# Editing a minibinder against phosphoenolpyruvate synthase

The target was phosphoenolpyruvate synthase from a Dehalococcoidia bacterium, possibly a single domain of it.

Target sequence: MIIEASNAQAVETCMPLSVALKRDIAWAGGKAANLGEMINAGIPVPDGFVVATSAYRAFMIEHGLDEMAREALTGVDIQDSDELASSASDIRQRIVSKNISPDLASDILQKYTSLEKGLVAVRSSATAEDMDNGSFAGQQDTYLNVEGAVELIGAVRDCWASVFEARAIFDREEQGIDHSEVDIAVVVQ

Starting binder sequence: GISLKKIIEKIEKLLKKIADAGFISEKEKKLKKRQILVHIEYLKSILEEMIETGEIDKDEAKKYINAIFKKAKKVFGENDKEILKLEKEINN

In silico complex, binder last:
């Protein structure tokens, strides 16, 4: 019986924070996994949900954004900090300009209203290890006092765009890591 | 665009689900109304982007907004204070 595998394939892209565990870093990222472990250990953690890495990946694929980023970085001298910053900013701007799918937007908004609070924090939750001095998967971005549909959706896209902060691009290039192999989740709480 | 059609369909589907429900507690009804209002705020943001890009003008955008509020009022009542407040804010 593979019912659990079928359910995993049909799993919503927005999941309660409490279901994220250390083994779930691939879909939840490190921050969400840590918070979920804390919840299950009885430590008080504000209620929240996770926008899974699959949402980021689907968004990047839908808009061809990995290919766009690769093209934008072609011929860029990453040792030239101004040239890299300009290219990184262009990539981030193109990411935040794309609309998320209406299905995902609706799922996020439904989870948000189910929290029954107006203000939330929106936090990036990277899958790559962030224990070294590098930011391979992006910065540890946190957006505080986010309220309402427009700010929330914008903050989610801002977290996704942080994968292409100049420092993150530089660190991946130095390590030989393909930018398309990095995924990110988002915690809303 | 395509995004506009789909978000409108999501709002209409949510409204139909509420209208077709048998028993709904006052707390659940309040939650469902908030879901609708938050989706309408998002719809407004999509319409504003389309106005900025020239895909739609303000009069066309107002037609979409008015149609959605008409449907919301049918479900929650013509004199619902929260819906009327948001309608006034959006149509300002």
């Amino acid at each position: 019986m593979i019912i659990e595998a079928s359910n995993a394939q049909a799993v919503e892209t927005c999941m309660p924070l409490s279901v994220a565990l250390k083994r779930d870093i691939a879909w939840a990222g490190g921050k969400a996994a840590n918070l979920g472990e804390m919840i299950n250990a009885g430590i008080p953690v504000p209620d929240g949900f996770v926008v899974a890495t699959s949402a980021y990946r689907a968004f990047m694929i839908e808009h061809g954004l990995d290919e766009m980023a690769r093209e934008a970085l072609t011929g860029v001298d990453i040792q030239d900090s101004d040239e890299l910053a300009s290219s990184a900013s262009d990539i981030r701007q193109r990411i935040v300009s794309k609309n998320i799918s209406p299905d995902l937007a609706s799922d996020i908004l439904q989870k948000y209203t189910s929290l029954e609070k107006g203000l939330v924090a929106v936090r990036s939750s990277a899958t790559a290890e962030d224990m070294d001095n590098g930011s391979f998967a992006g910065q540890q971005d946190t957006y505080l006092n986010v309220e309402g549909a427009v700010e929330l959706i914008g903050a989610v896209r801002d977290c996704w765009a942080s994968v292409f902060e100049a420092r993150a691009i530089f660190d991946r290039e130095e390590q030989g890591i393909d930018h398309s192999e990095v995924d990110i989740a988002v915690v809303v709480q | 665009g395509i995004s506009l059609k789909k978000i409108i369909e999501k709002i209409e589907k949510l409204l139909k689900k509420i209208a077709d429900a048998g028993f709904i507690s006052e707390k659940e009804k309040k939650l469902k109304k908030r879901q609708i209002l938050v989706h309408i705020e998002y719809l407004k943001s999509i319409l504003e982007e389309m106005i900025e890009t020239g895909e739609i003008d303000k009069d066309e955008a107002k037609k979409y907004i008015n149609a959605i509020f008409k449907k919301a009022k049918k479900v929650f009542g013509e004199n619902d204070k929260e819906i009327l407040k948001l309608e006034k804010e959006i149509n300002n």

All structures and effects described here were predicted by computer and assessed at the binding interface, rather than measured.

## 1. R34H

The binder's R34, on helix 2, lay against target T113 and hydrogen-bonded to the backbone of target T113 and K117. Changing it to histidine was predicted to be very harmful. The mutant could not be placed reliably on the target, perhaps because histidine was too short to reach that backbone.

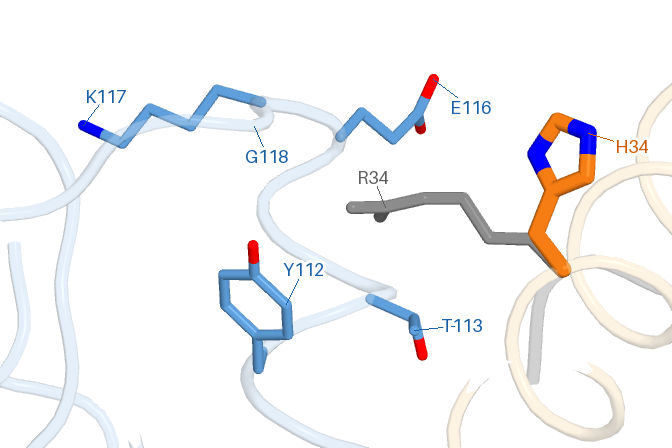
R34H overlaid on the earlier pose, with the old side chain in gray, the new one in orange and target residues, including T113 and K117, in blue. Only one of the repeated predictions is pictured each time, with dashes for its possible hydrogen bonds; only those that persist from model to model count as bonds in the text.

## 2. V38S

Serine replaced the binder's V38, which touched target L109, T113 and A149 from helix 2. The prediction was of great harm, and no dependable pose emerged. A small polar side chain probably left this largely hydrophobic patch poorly covered.

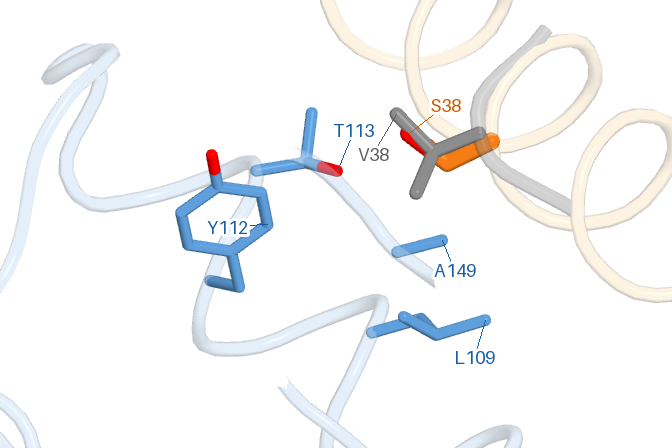
V38S beside target L109, Y112, T113 and A149.

## 3. K6E and K58Y

This mutant changed two binder lysines: K6 on helix 1, which rested on target P102, and K58 on helix 3, which had no steady target contact. Together the edits were predicted to be very harmful. The binder's placement became uncertain. Glutamate may have been repelled by nearby target D103, but neither edit was tested alone.

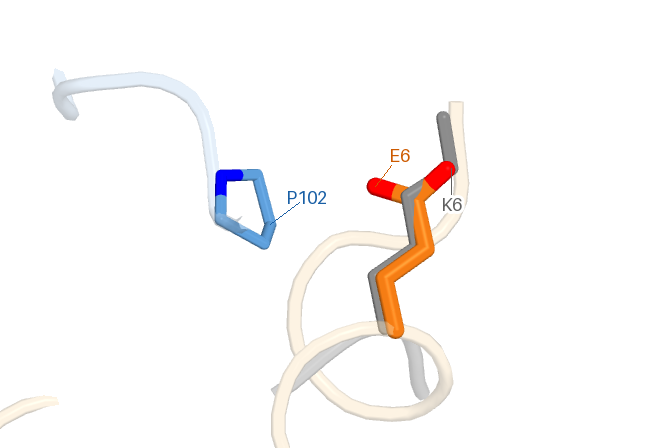
K6E next to target P102.

## 4. R34L

Leucine took the place of binder R34, the hydrogen-bond partner of the target backbone at T113 and K117. This edit was predicted to be severely harmful, leaving no trustworthy pose. Leucine's side chain cannot donate hydrogen bonds, and alongside the histidine result this suggested a need for both reach and donor groups.

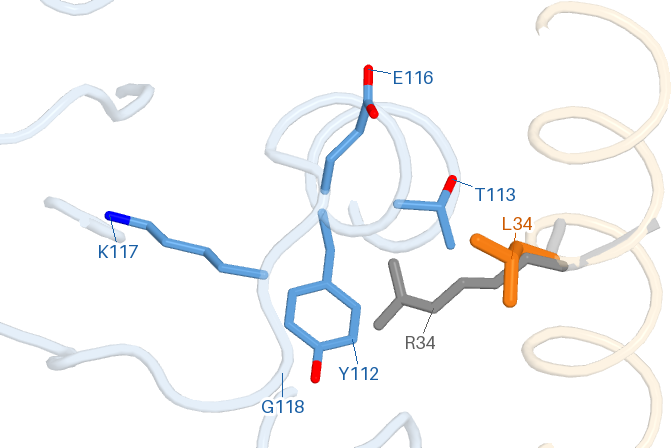
R34L overlaid on the earlier pose, near target Y112, T113 and K117.

## 5. Q35L

On helix 2, binder Q35 sat against target Q110 and T113. Substituting leucine was predicted to be helpful, and this mutant became the best design so far. L35 kept both contacts, probably fitting the nonpolar parts of those side chains with no amide to bury. Elsewhere, binder K27 gained a salt bridge with target E116 and binder L31 settled against that same glutamate, while binder V38 lost touch with target T113.

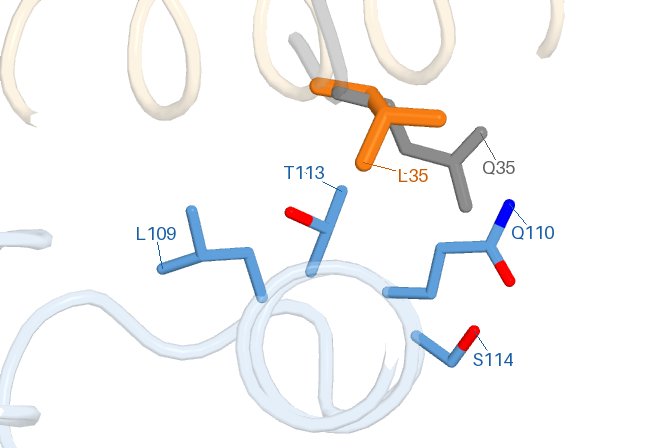
Q35L among target L109, Q110, T113 and S114.

## 6. H39L

With Q35L carried forward, leucine replaced binder H39, a helix 2 residue that hydrogen-bonded to target S106 and touched both it and target L109. The edit was predicted to be highly harmful. No reliable complex was found, possibly because leucine could not supply the hydrogen bond.

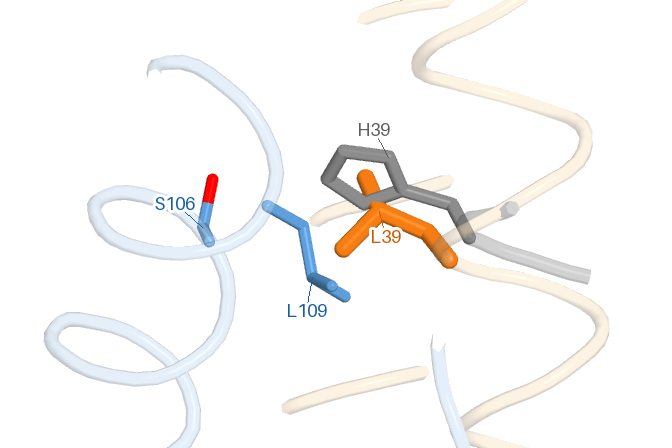
H39L beside target S106 and L109.

## 7. I46L

Binder I46, on helix 2, only grazed target N99. Exchanging it for leucine was predicted to be harmless, though with no gain the edit was not kept. L46 made the same faint contact, and binder E49 lost its hydrogen bond to target N99. Swapping similar side chains at the rim apparently mattered little.

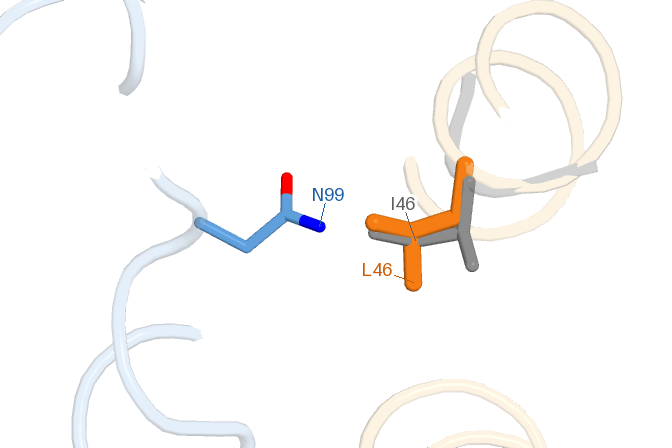
I46L near target N99.

## 8. S3M and Y42L

Binder S3 on helix 1 brushed target P102, while binder Y42 on helix 2 lay against target A105 and I153. Changing them to methionine and leucine was predicted to be harmful. M3 reached target N99 and P102, but L42 traded the tyrosine's partners for target L109, and binder E49 lost its bond to target N99. Losing the large ring may have outweighed the new contacts, although the edits were not separated.

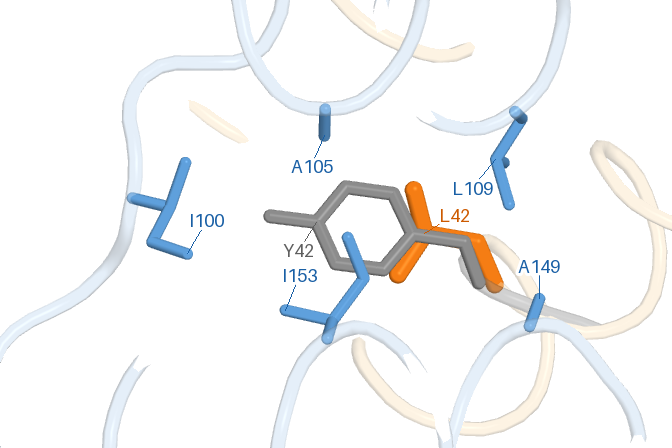
Y42L with target A105, L109 and I153.

## 9. L31K and L35N

Two leucines on binder helix 2 became polar: L31, which touched target E116, and L35, which touched target Q110 and T113. The pair was predicted to be harmful. K31 formed a salt bridge with target E116, and N35 hydrogen-bonded to target T113 but left Q110. Binder K27 lost its own bridge, while binder R34 and E41 lost hydrogen bonds to target Y112 and the target A149 backbone, respectively. The new polar contacts seemingly did not repay those losses.

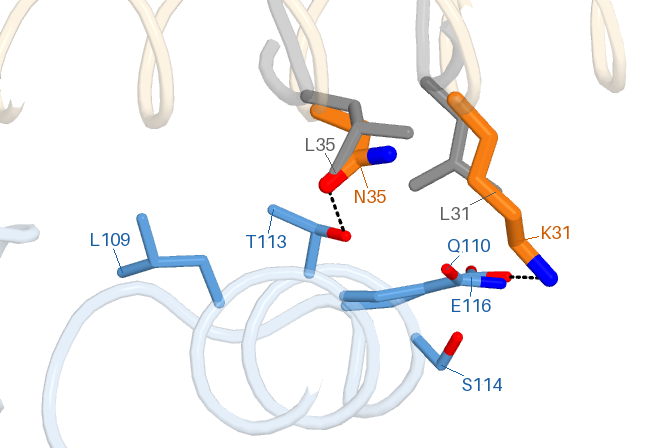
L31K and L35N facing target Q110, T113 and E116.

## 10. L31F

Binder L31, resting on target E116, was changed alone to phenylalanine. Predictions marked this as harmful. The ring lay on target T113 and S114 instead. Binder S45 gained contact with target V150, but binder K27 lost its bridge to target E116 and binder V38 left target L109. The bulkier side chain may have nudged helix 2 out of position.

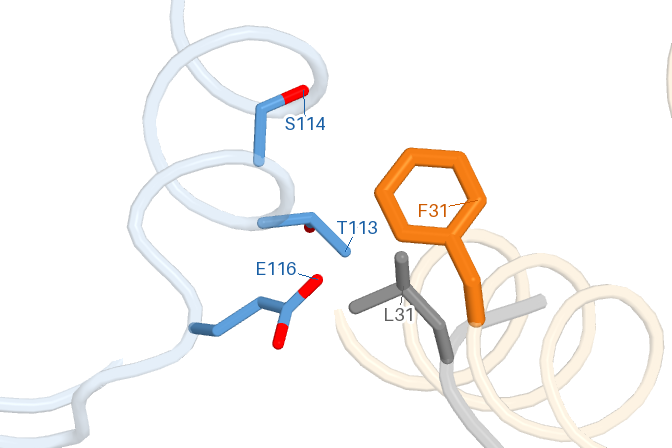
L31F beside target T113, S114 and E116.

## 11. L31R

Arginine replaced binder L31 opposite target E116, an edit predicted to be harmful. R31 made a salt bridge with that glutamate, but binder K27 lost its own, and binder E49 lost its bond to target N99. All three mutants at position 31 lacked the K27 bridge, suggesting that leucine helped by packing without disturbing it.

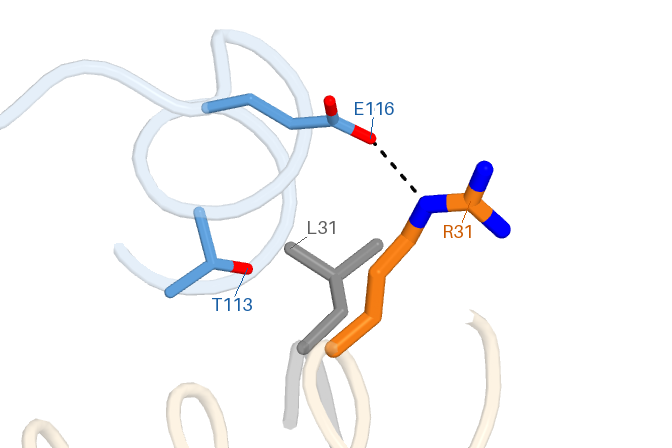
R31 from the L31R edit near target T113 and E116.

## 12. S3Y and E49N

Tyrosine replaced binder S3, which scarcely reached target P102, and asparagine replaced binder E49, which hydrogen-bonded to target N99 from helix 2. The combination was predicted to be helpful, so both edits joined Q35L in the best design so far. Y3 hydrogen-bonded to target E62 and spread over it and target N99 through P102. N49 retained the bond to target N99, and binder Y42 gained one to the backbone of target I100. The ring's broad contact was a plausible cause, but no mutant isolated it.

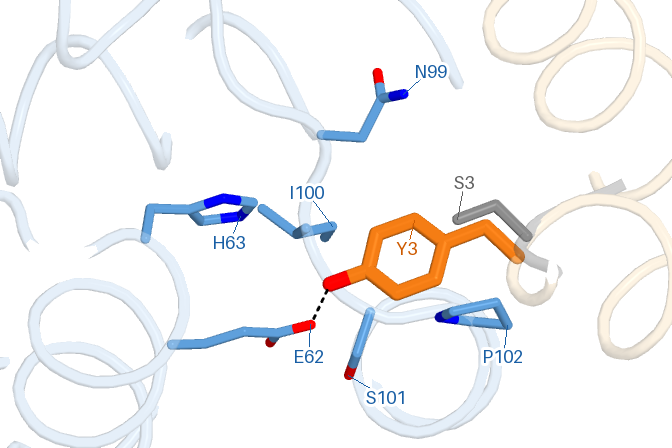
S3Y with target E62, N99, I100, S101 and P102.

## 13. V38L

By now, binder V38 touched only target L109. Enlarging it to leucine was predicted to be helpful, and the edit was carried forward. L38 contacted target L109, Y112, G148 and A149, while binder L31 added target T113 and binder L35 added target L109. The longer nonpolar side chain probably filled a hollow that valine only partly occupied and serine suited poorly.

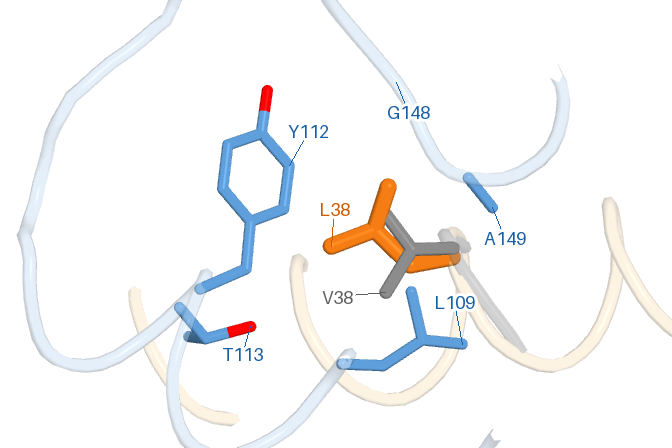
V38L among target L109, Y112, G148 and A149.

## 14. H39V

Binder H39, still bonded to target S106 and touching target L109, became valine. The predicted effect was very harmful, with no convincing pose. As with leucine here, a nonpolar side chain apparently could not replace a ring that both packed and hydrogen-bonded.

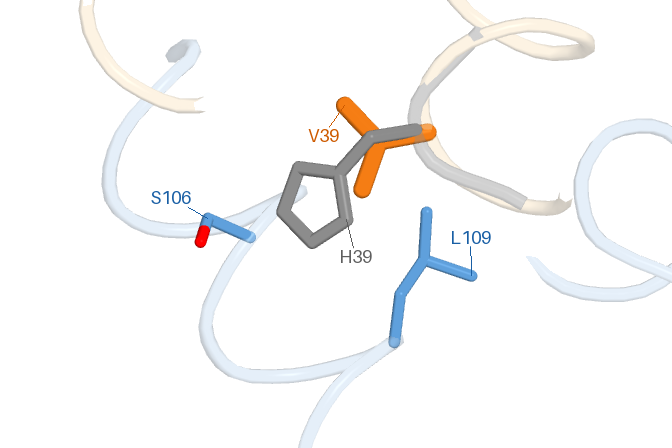
H39V next to target S106 and L109.

## 15. R34M and L35V

In the best design so far, binder R34 lay on target Y112 and hydrogen-bonded to it and to the target K117 backbone, while binder L35 covered target L109, Q110 and T113. Substituting methionine and valine was predicted to be harmful. M34 merely grazed target T113, which was also V35's only remaining partner. Binder N49 gained a bond to the target S97 backbone, probably too little to offset the losses at both edited sites.

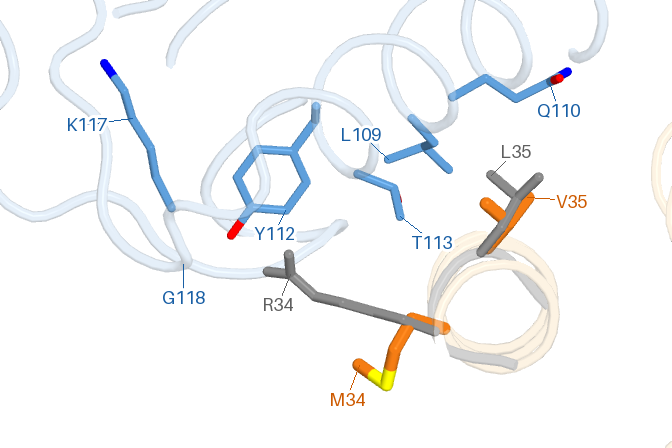
R34M and L35V with target L109, Q110, Y112, T113 and K117.

## 16. E41F

Binder E41, on helix 2, lightly touched target G148, A149 and V150. Phenylalanine in its place was predicted to be harmful. F41 only skimmed target A149 and V150, and so small a change in contacts did not explain the result.

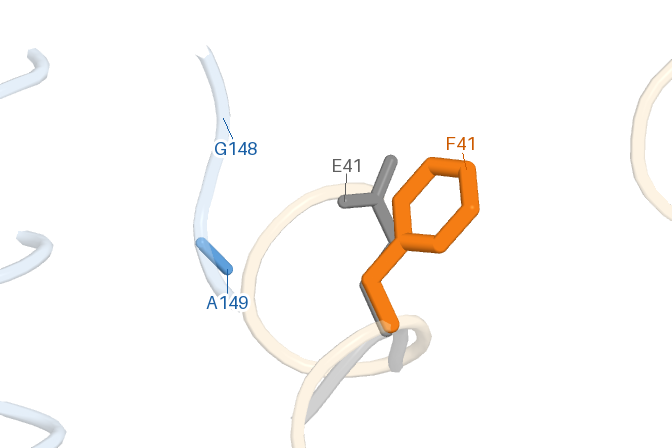
E41F near target G148 and A149.

## 17. R34Y and N49T

Tyrosine replaced binder R34, the partner of target Y112 and K117, and threonine replaced binder N49, by then only just touching target N99. This mutant's edits were predicted to be very harmful, and its pose was unresolved. Earlier results at position 34 pointed to the loss of arginine, though N49T could have contributed.

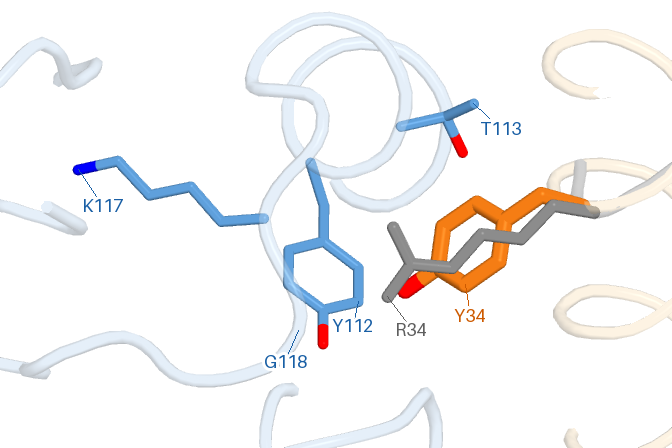
R34Y overlaid on the earlier pose, near target Y112, T113 and K117.

## The final design and what the target favors

The best design overall was mutant 13, carrying S3Y, Q35L, V38L and E49N. It was predicted to be far better than the start, with a confidently modelled interface.

Final binder sequence: GIYLKKIIEKIEKLLKKIADAGFISEKEKKLKKRLILLHIEYLKSILENMIETGEIDKDEAKKYINAIFKKAKKVFGENDKEILKLEKEINN

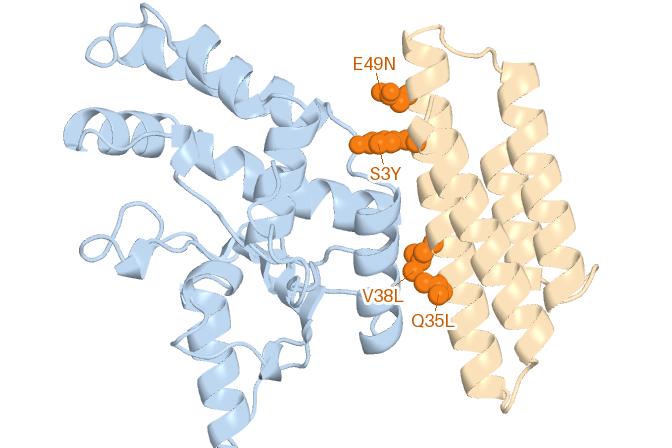
The final complex, with the target in pale blue, the binder in pale orange and side chains that differ from the start as orange spheres.

The predictions favored leucines at binder positions 31, 35 and 38, covering the target from L109 to E116 and reaching target G148 and A149. Around them, they favored side chains that both packed and hydrogen-bonded: binder R34 at target Y112 and K117, binder H39 at target S106, and binder Y42 at target I100. On helix 1, Y3, tested only together with N49, extended the interface to target E62. Binder K10 and K27 supplied salt bridges to target D103 and E116.

The predictions disfavored replacing binder R34 or H39, serine at 38, phenylalanine at 41, and aromatic or positive residues at 31. Acidic residue E6, leucine at 42, and asparagine or valine at 35 also fared poorly in the binder, though only in double mutants. Overall, the predictions favored added packing that preserved the central hydrogen bonds and salt bridges.